# Design review: a minibinder for an actinomycete SnoaL-like protein

A glutamine at the end of a helix marked this site on a SnoaL-like domain-containing protein from Actinomycetes, offering hydrogen bonds beside a hydrophobic patch.

Target sequence: MTDIRKNTQLVLDYLETMWNQGRVEEAERFVAAELAQHNHGLADGRAALVGLIGSLRSQFPELRFEVARTAAEGELVFVHSHAVLVPGQPGMAVVDVFRIADGLIAEHWDVAAEVPPTTASGRPVI

Starting binder: DRRERILRKLGPAARAEVEAFFRENPGGYSEELADRFLERQAEPFQGLLQRHAFRNTLARLQALQ

Co-folded model of the target and the binder:
């Protein structure tokens, strides 16, 4: 129970430090060496994740993930965010799911969809 | 220049890939051409986010012409 807040903060700090600030050299603070990866385009392991983030930031130096909301249950942390790689583009609505083990991100899943320009309700999708 | 405003938001590697796309595809942008171009890249543009950002950039540049 007490680990839910700690787990959520770990994930939020991970997103800010590694993705938004590009400080991939800090990966051992956040991610287990044997990260189990469920994104179809990425191999298992911390090293593959570090390589991806470094490549993305080299290609899109102004990328940001803006967290809208989170939820946690047991070992899982869910993050709903707006990912924009190029300022001015619509970006993607993303849900990332993380399993935390031993104070580190040990497993990751995601889904993403394009942000549309309008919605029937007038509310943004994220 | 509006083209330059779009391109300067990219890192040098991504900008080079966009320029290579139009050099290799003088007839312009289509989703099929972009998909084939991305499949041939030495570095994987395999992530949904990367692919979407790249294709969005190509489409915007095409629309300026």
């Amino acid at each position: 129970m007490t680990d839910i807040r700690k787990n959520t903060q770990l994930v939020l700090d991970y997103l800010e430090t590694m993705w938004n600030q590009g400080r991939v050299e800090e990966a051992e603070r956040f991610v287990a060496a044997e990260l189990a990866q469920h994104n179809h385009g990425l191999a298992d392991g911390r090293a593959a994740l570090v390589g991806l983030i470094g490549s993305l930031r080299s290609q899109f130096p102004e990328l940001r993930f803006e967290v809208a909301r989170t939820a946690a249950e047991g070992e899982l942390v869910f993050v709903h965010s707006h990912a924009v790689l190029v300022p001015g583009q619509p970006g993607m609505a993303v849900v990332d799911v993380f399993r935390i083990a031993d104070g580190l991100i040990a497993e990751h899943w995601d889904v993403a969809a394009e942000v549309p320009p309008t919605t029937a309700s007038g509310r943004p999708v994220i | 220049d509006r083209r330059e405003r779009i391109l300067r938001k990219l890192g040098p590697a991504a900008r080079a890939e966009v320029e290579a796309f139009f050099r290799e595809n003088p007839g312009g942008y289509s989703e099929e051409l972009a998909d084939r171009f991305l499949e041939r890249q030495a570095e994987p543009f395999q992530g949904l986010l990367q692919r979407h950002a790249f294709r969005n950039t190509l489409a915007r540049l095409q629309a300026l012409q």

That glutamine, target Gln59, shared a backbone hydrogen bond with binder Gly11. On the binder's fourth helix, Leu49 lay against target Phe65, Ala83, Leu85 and Met92, while binder Ala53 and Thr57 hydrogen-bonded to target Gln89. All structures and binding effects here were computed and would need confirming by experiment. Every mutation was in the binder, and each step began from the parent, the best design up to then.

## Step 1: Leu10→Arg + Leu48→Glu + His52→Tyr

Together, these mutations decreased predicted affinity. In the parent, Leu10 touched target Phe60, Leu48 met target Met92 and Ala112, and His52 met target Met92 and Glu114. The variant could not be placed reliably on the target. Putting charges against nonpolar surfaces may have hurt, but no single mutation could be blamed.

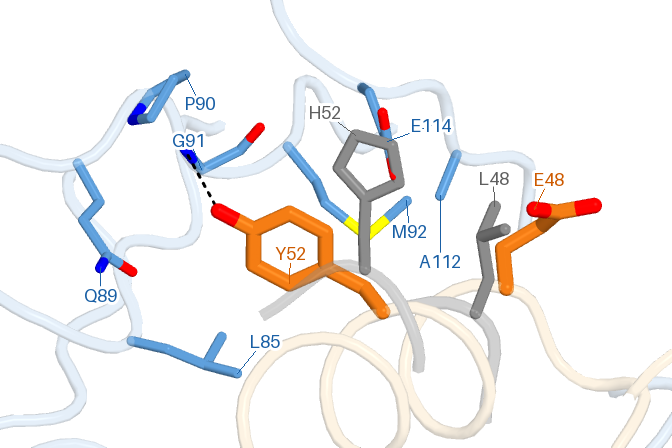
His52→Tyr and Leu48→Glu, with old side chains gray, new ones orange, and target residues including Met92, Ala112 and Glu114 blue. Throughout, dashed lines are the polar contacts of just the one model drawn; some don't hold up in repeat predictions, and the text doesn't count them.

## Step 2: Phe54→Tyr

Phe54→Tyr was predicted to bind far more tightly and became the parent. On helix 4, the phenylalanine had made no lasting target contact. Tyrosine hydrogen-bonded to target Gln59 and rested against target Phe60, suggesting that its hydroxyl anchored the ring at this polar and aromatic pair. The binder's loop at 44–46 also gained contacts with target Asn39, Gly41 and Leu52, while binder Phe45 left target Gln59.

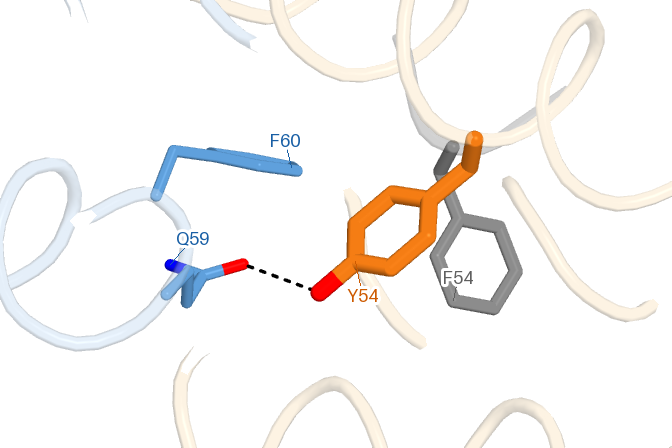
Phe54→Tyr with target Gln59 and Phe60.

## Step 3: Lys9→Arg + Asn56→Ser

Swapped into the parent, this pair impaired modelled binding. Arg9, on helix 1, formed a salt bridge with target Glu62 but gave up lysine's hydrogen bond to the target Pro87 backbone. Ser56 still touched target Gln89. The loop contacts gained in step 2 disappeared, and the salt bridge apparently did not make up for the losses.

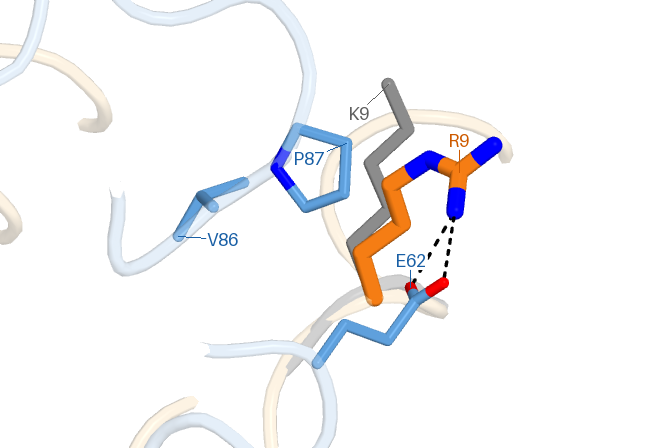
Lys9→Arg with target Glu62, Val86 and Pro87.

## Step 4: Gln46→Pro

With Gln46→Pro, the binder was predicted to bind about as tightly, so the parent stayed. Proline lost this loop position's contacts with target Leu52 and Leu56, and its neighbours left target Gly41 and Asn39. Binder Leu49 gained contact with target Phe65, which may have compensated.

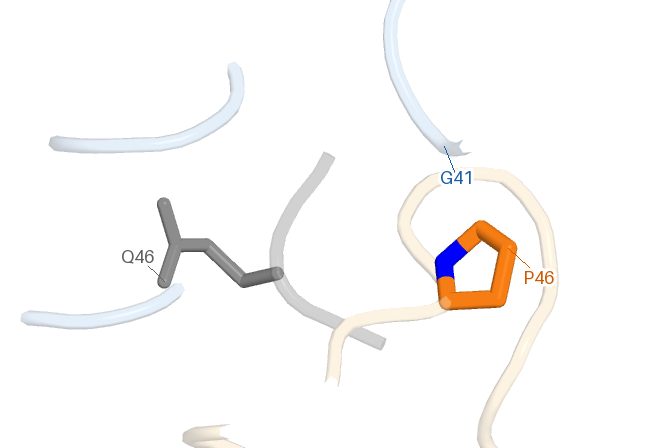
Gln46→Pro near target Gly41, with the old binder overlaid on the new pose.

## Step 5: Gln46→Asn + Leu48→Gln + Asn56→Thr

The computed verdict on this trio was beneficial, and it was carried forward. Asn46 had no stable target contact, Gln48 only grazed target Met92 and Ala112 as leucine had, and Thr56 remained on target Gln89. The gain may have arisen farther along helix 4, where binder Arg60 now met target Gln89 and hydrogen-bonded to the target Gly88 backbone.

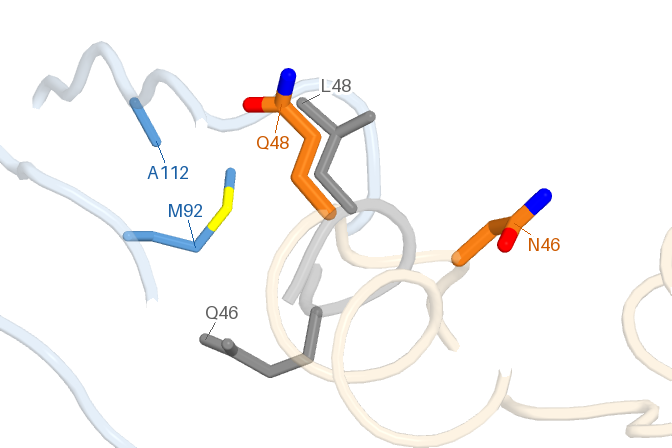
Gln46→Asn and Leu48→Gln with target Met92 and Ala112, the old binder overlaid on the new pose.

## Step 6: Gln50→Ile + Ala53→His + Tyr54→Leu

These helix 4 mutations greatly decreased predicted affinity. Ile50 and Leu54 both touched target Phe60, but neither nonpolar side chain could keep its predecessor's hydrogen bond to target Gln59. The bulkier His53 gained a hydrogen bond to the target Leu85 backbone and lost alanine's contact with Phe60. Given step 2, removing the tyrosine plausibly contributed.

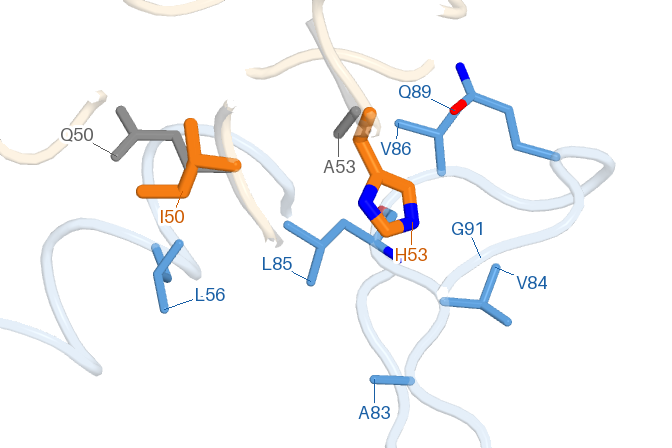
Ala53→His and Gln50→Ile with target Leu56, Leu85, Val86 and Gln89.

## Step 7: Phe45→Leu + Gln50→Arg

This variant was expected to bind more loosely than the parent. Arg50 hydrogen-bonded to target Ser55 as well as Gln59. Leu45, however, touched target Gly41 in place of Leu42 and Leu52, which the phenylalanine had covered. The lost hydrophobic packing may have outweighed the added polar contact.

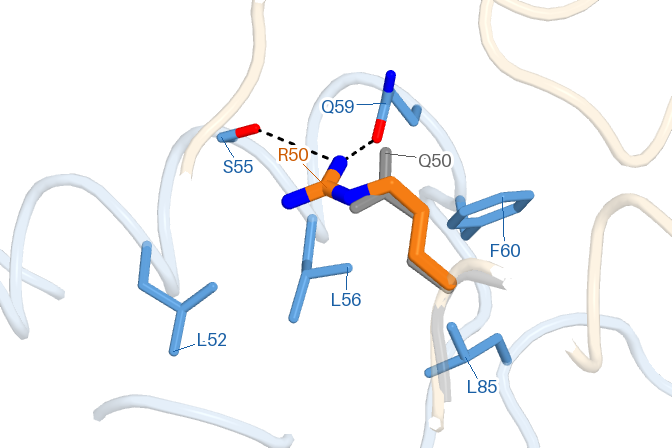
Gln50→Arg with target Ser55, Leu56 and Gln59.

## Step 8: Gln41→Met + Gln50→Gly

Introduced into the parent, these mutations boosted predicted binding and were kept. Met41, on helix 3, brushed target Gln59, whereas the old glutamine had made no persistent contact. Gly50 gave up a hydrogen bond to Gln59 and only skimmed target Leu56, Phe60 and Leu85. The contacts did not explain the gain.

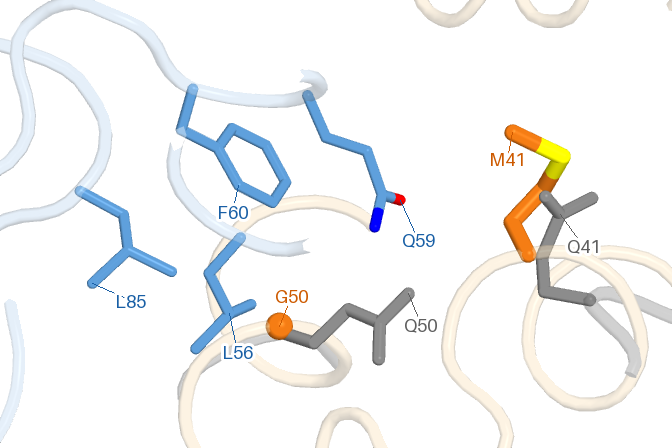
Gln50→Gly and Gln41→Met with target Leu56, Gln59, Phe60 and Leu85.

## Step 9: Leu49→Ile

With Leu49→Ile, the modelled binder held the target less tightly. Isoleucine kept target Phe65, Leu85 and Met92 but exchanged Ala83 for Leu56. Both side chains are hydrophobic and equal in size, so shape probably mattered: branching next to the backbone may have suited this patch less well.

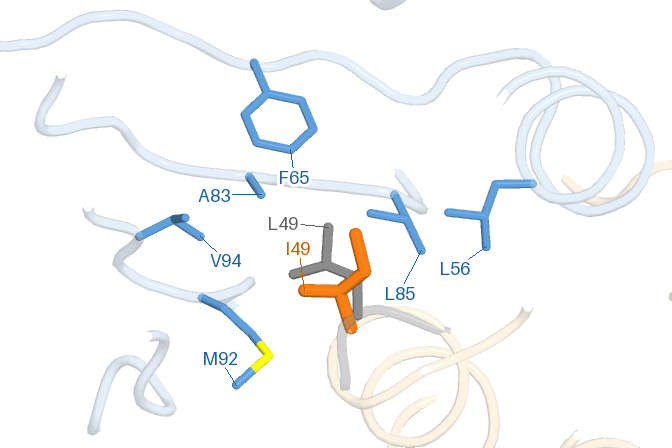
Leu49→Ile with target Leu56, Phe65, Ala83, Leu85 and Met92.

## Step 10: Leu10→Phe

Leu10→Phe was computed to be detrimental. This loop residue kept its contact with target Phe60 and added target Val86, so the contacts alone did not account for the loss. The rigid ring may have been harder to accommodate than leucine.

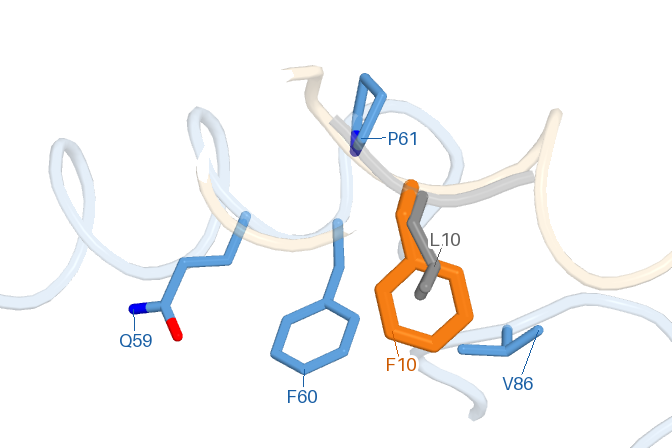
Leu10→Phe with target Phe60 and Val86.

## Step 11: Lys9→Ile + Gln48→Tyr

This pair sharply decreased predicted affinity, and no dependable bound structure emerged. Lys9 had lain along target Val86 and Pro87 and hydrogen-bonded to the latter's backbone, which an isoleucine side chain cannot do. Gln48 had sat against target Met92 and Ala112, where tyrosine may have been too bulky. Either or both could have been responsible.

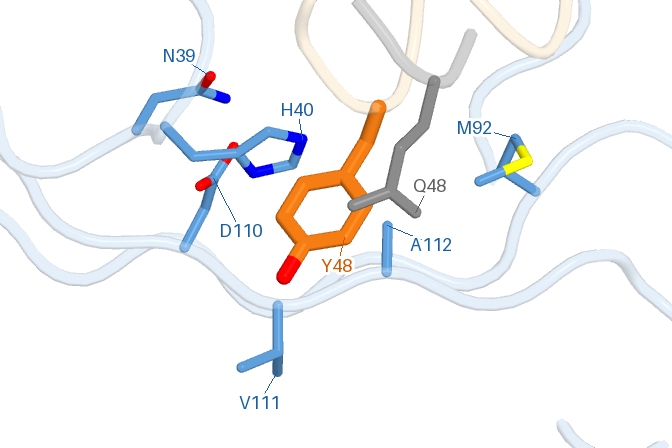
Gln48→Tyr with target His40, Met92 and Ala112.

## Step 12: Asn46→Pro + Gly47→Ser + Thr56→Ser

The prediction for this variant was looser binding than the parent's. Position 46 shifted from target Leu56 to Gly41, and Ser47 lightly touched target Leu52 and Leu56. Ser56 stayed on target Gln89, but binder Arg60 lost its hold on target Gly88 and Gln89, a possible source of the decline.

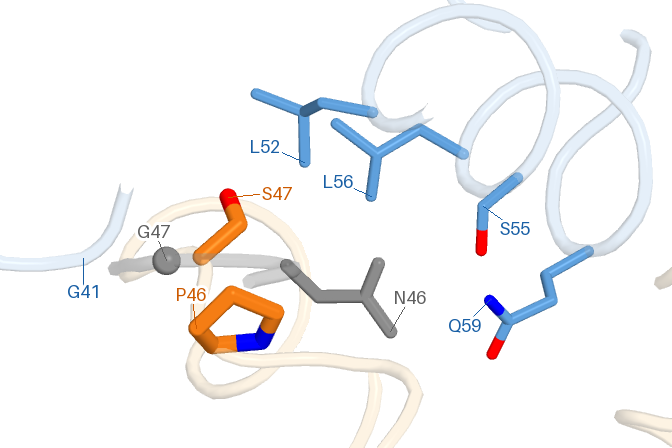
Asn46→Pro and Gly47→Ser with target Gly41, Leu52 and Leu56.

## Step 13: Ala42→Leu + Gly47→Ser

Swapped in together, these mutations strongly boosted predicted binding and gave a new parent. Neither position had been in steady contact. Now binder Leu42, on helix 3, grazed target Leu56 and Gln59, Ser47 settled against target Leu56, and the backbone of binder Met41 hydrogen-bonded to Gln59. The pair may have seated this segment better on the target helix, although step 12 showed that Ser47 did not guarantee a gain.

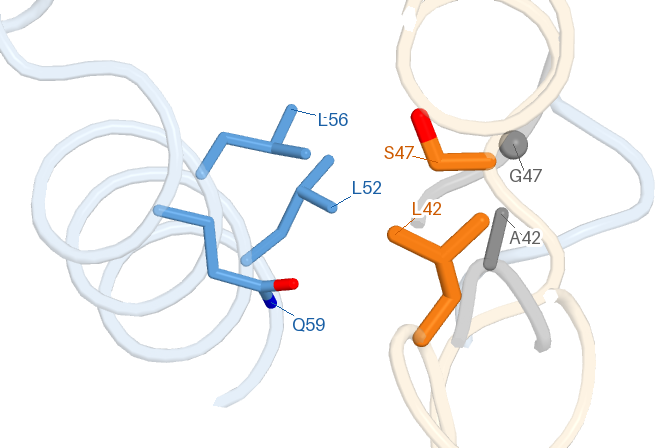
Gly47→Ser and Ala42→Leu with target Leu52, Leu56 and Gln59.

## Step 14: Leu49→Lys

With Leu49→Lys, the binder was predicted to bind far less tightly, and its placement became uncertain. Leucine had nestled among target Phe65, Ala83, Leu85 and Met92. Burying a charged amine among these nonpolar side chains would probably carry a heavy cost in lost hydration.

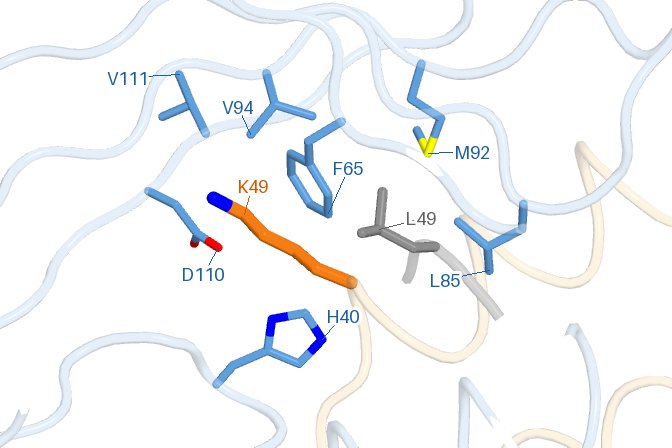
Leu49→Lys overlaid on the earlier design's pose, with target Phe65, Leu85 and Met92.

## Step 15: Gly11→Tyr

The computed verdict on Gly11→Tyr was strongly detrimental. Glycine had bonded backbone to backbone with target Gln59, and the variant gave no trustworthy complex. So close an approach probably left no room for a ring, or the loop needed a conformation that glycine adopts more readily.

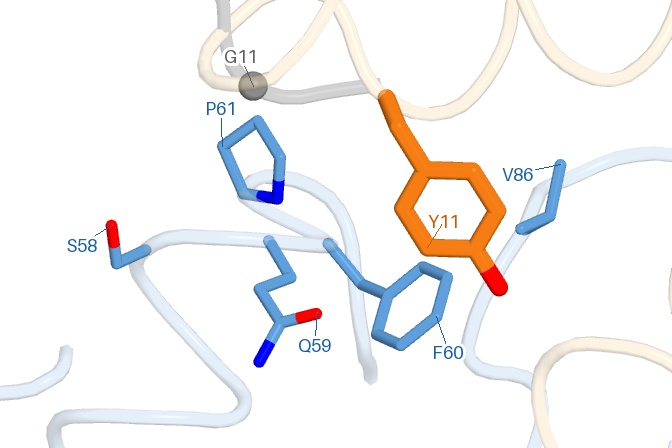
Gly11→Tyr overlaid on the earlier design's pose, with target Ser58, Gln59, Phe60 and Pro61.

## Step 16: Phe45→Asn + Tyr54→Gln + Arg60→Trp

This combination greatly decreased predicted affinity. Phe45 had spanned target Leu42, Gly51, Leu52 and Ser55, of which asparagine kept only Leu52. Gln54 still hydrogen-bonded to target Gln59 but no longer packed against it, and Trp60 lost the hydrogen bond to target Gly88. Binder His52 gained a hydrogen bond to target Glu114, while binder Met41 and Gln48 lost theirs to target Gln59 and Ala112. The losses were too widespread to assign to one mutation.

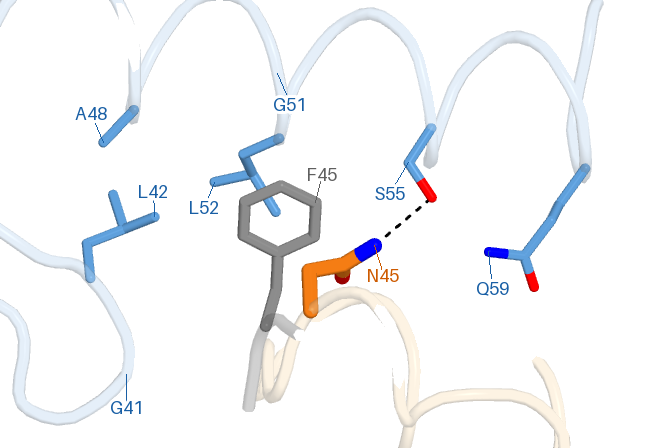
Phe45→Asn with target Leu42, Gly51, Leu52 and Ser55.

## The resulting design and the site's preferences

The best design came from step 13 and was predicted to bind far better than the start, with a confidently modelled interface. It carried Gln41→Met + Ala42→Leu + Gln46→Asn + Gly47→Ser + Leu48→Gln + Gln50→Gly + Phe54→Tyr + Asn56→Thr.

Final binder: DRRERILRKLGPAARAEVEAFFRENPGGYSEELADRFLERMLEPFNSQLGRHAYRTTLARLQALQ

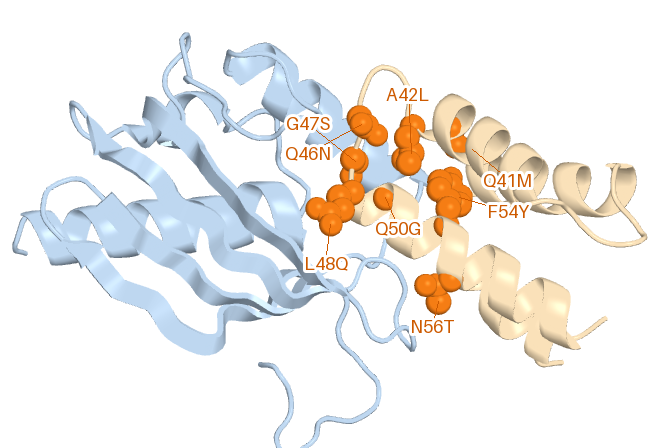
The final complex, with the target pale blue, the binder pale orange and side chains that differ from the start as orange spheres.

The predictions favored surrounding target Gln59 with hydrogen bonds, from the backbones of binder Gly11 and Met41 and from Tyr54, which also leaned on target Phe60. They favored leucine at binder position 49 for the hydrophobic patch and at position 10 against target Phe60. With less certainty, because these changed only in combination, they favored an aromatic Phe45 on the target helix, Leu42 with a small Ser47 and Gly50 near target Leu56, and Lys9, Gln48 and Arg60 reaching the target backbone.

The predictions disfavored charge or early branching at binder position 49 and aromatic bulk at positions 10 and 11. Variants that added a salt bridge or hydrogen bond while disturbing established contacts repeatedly fared worse.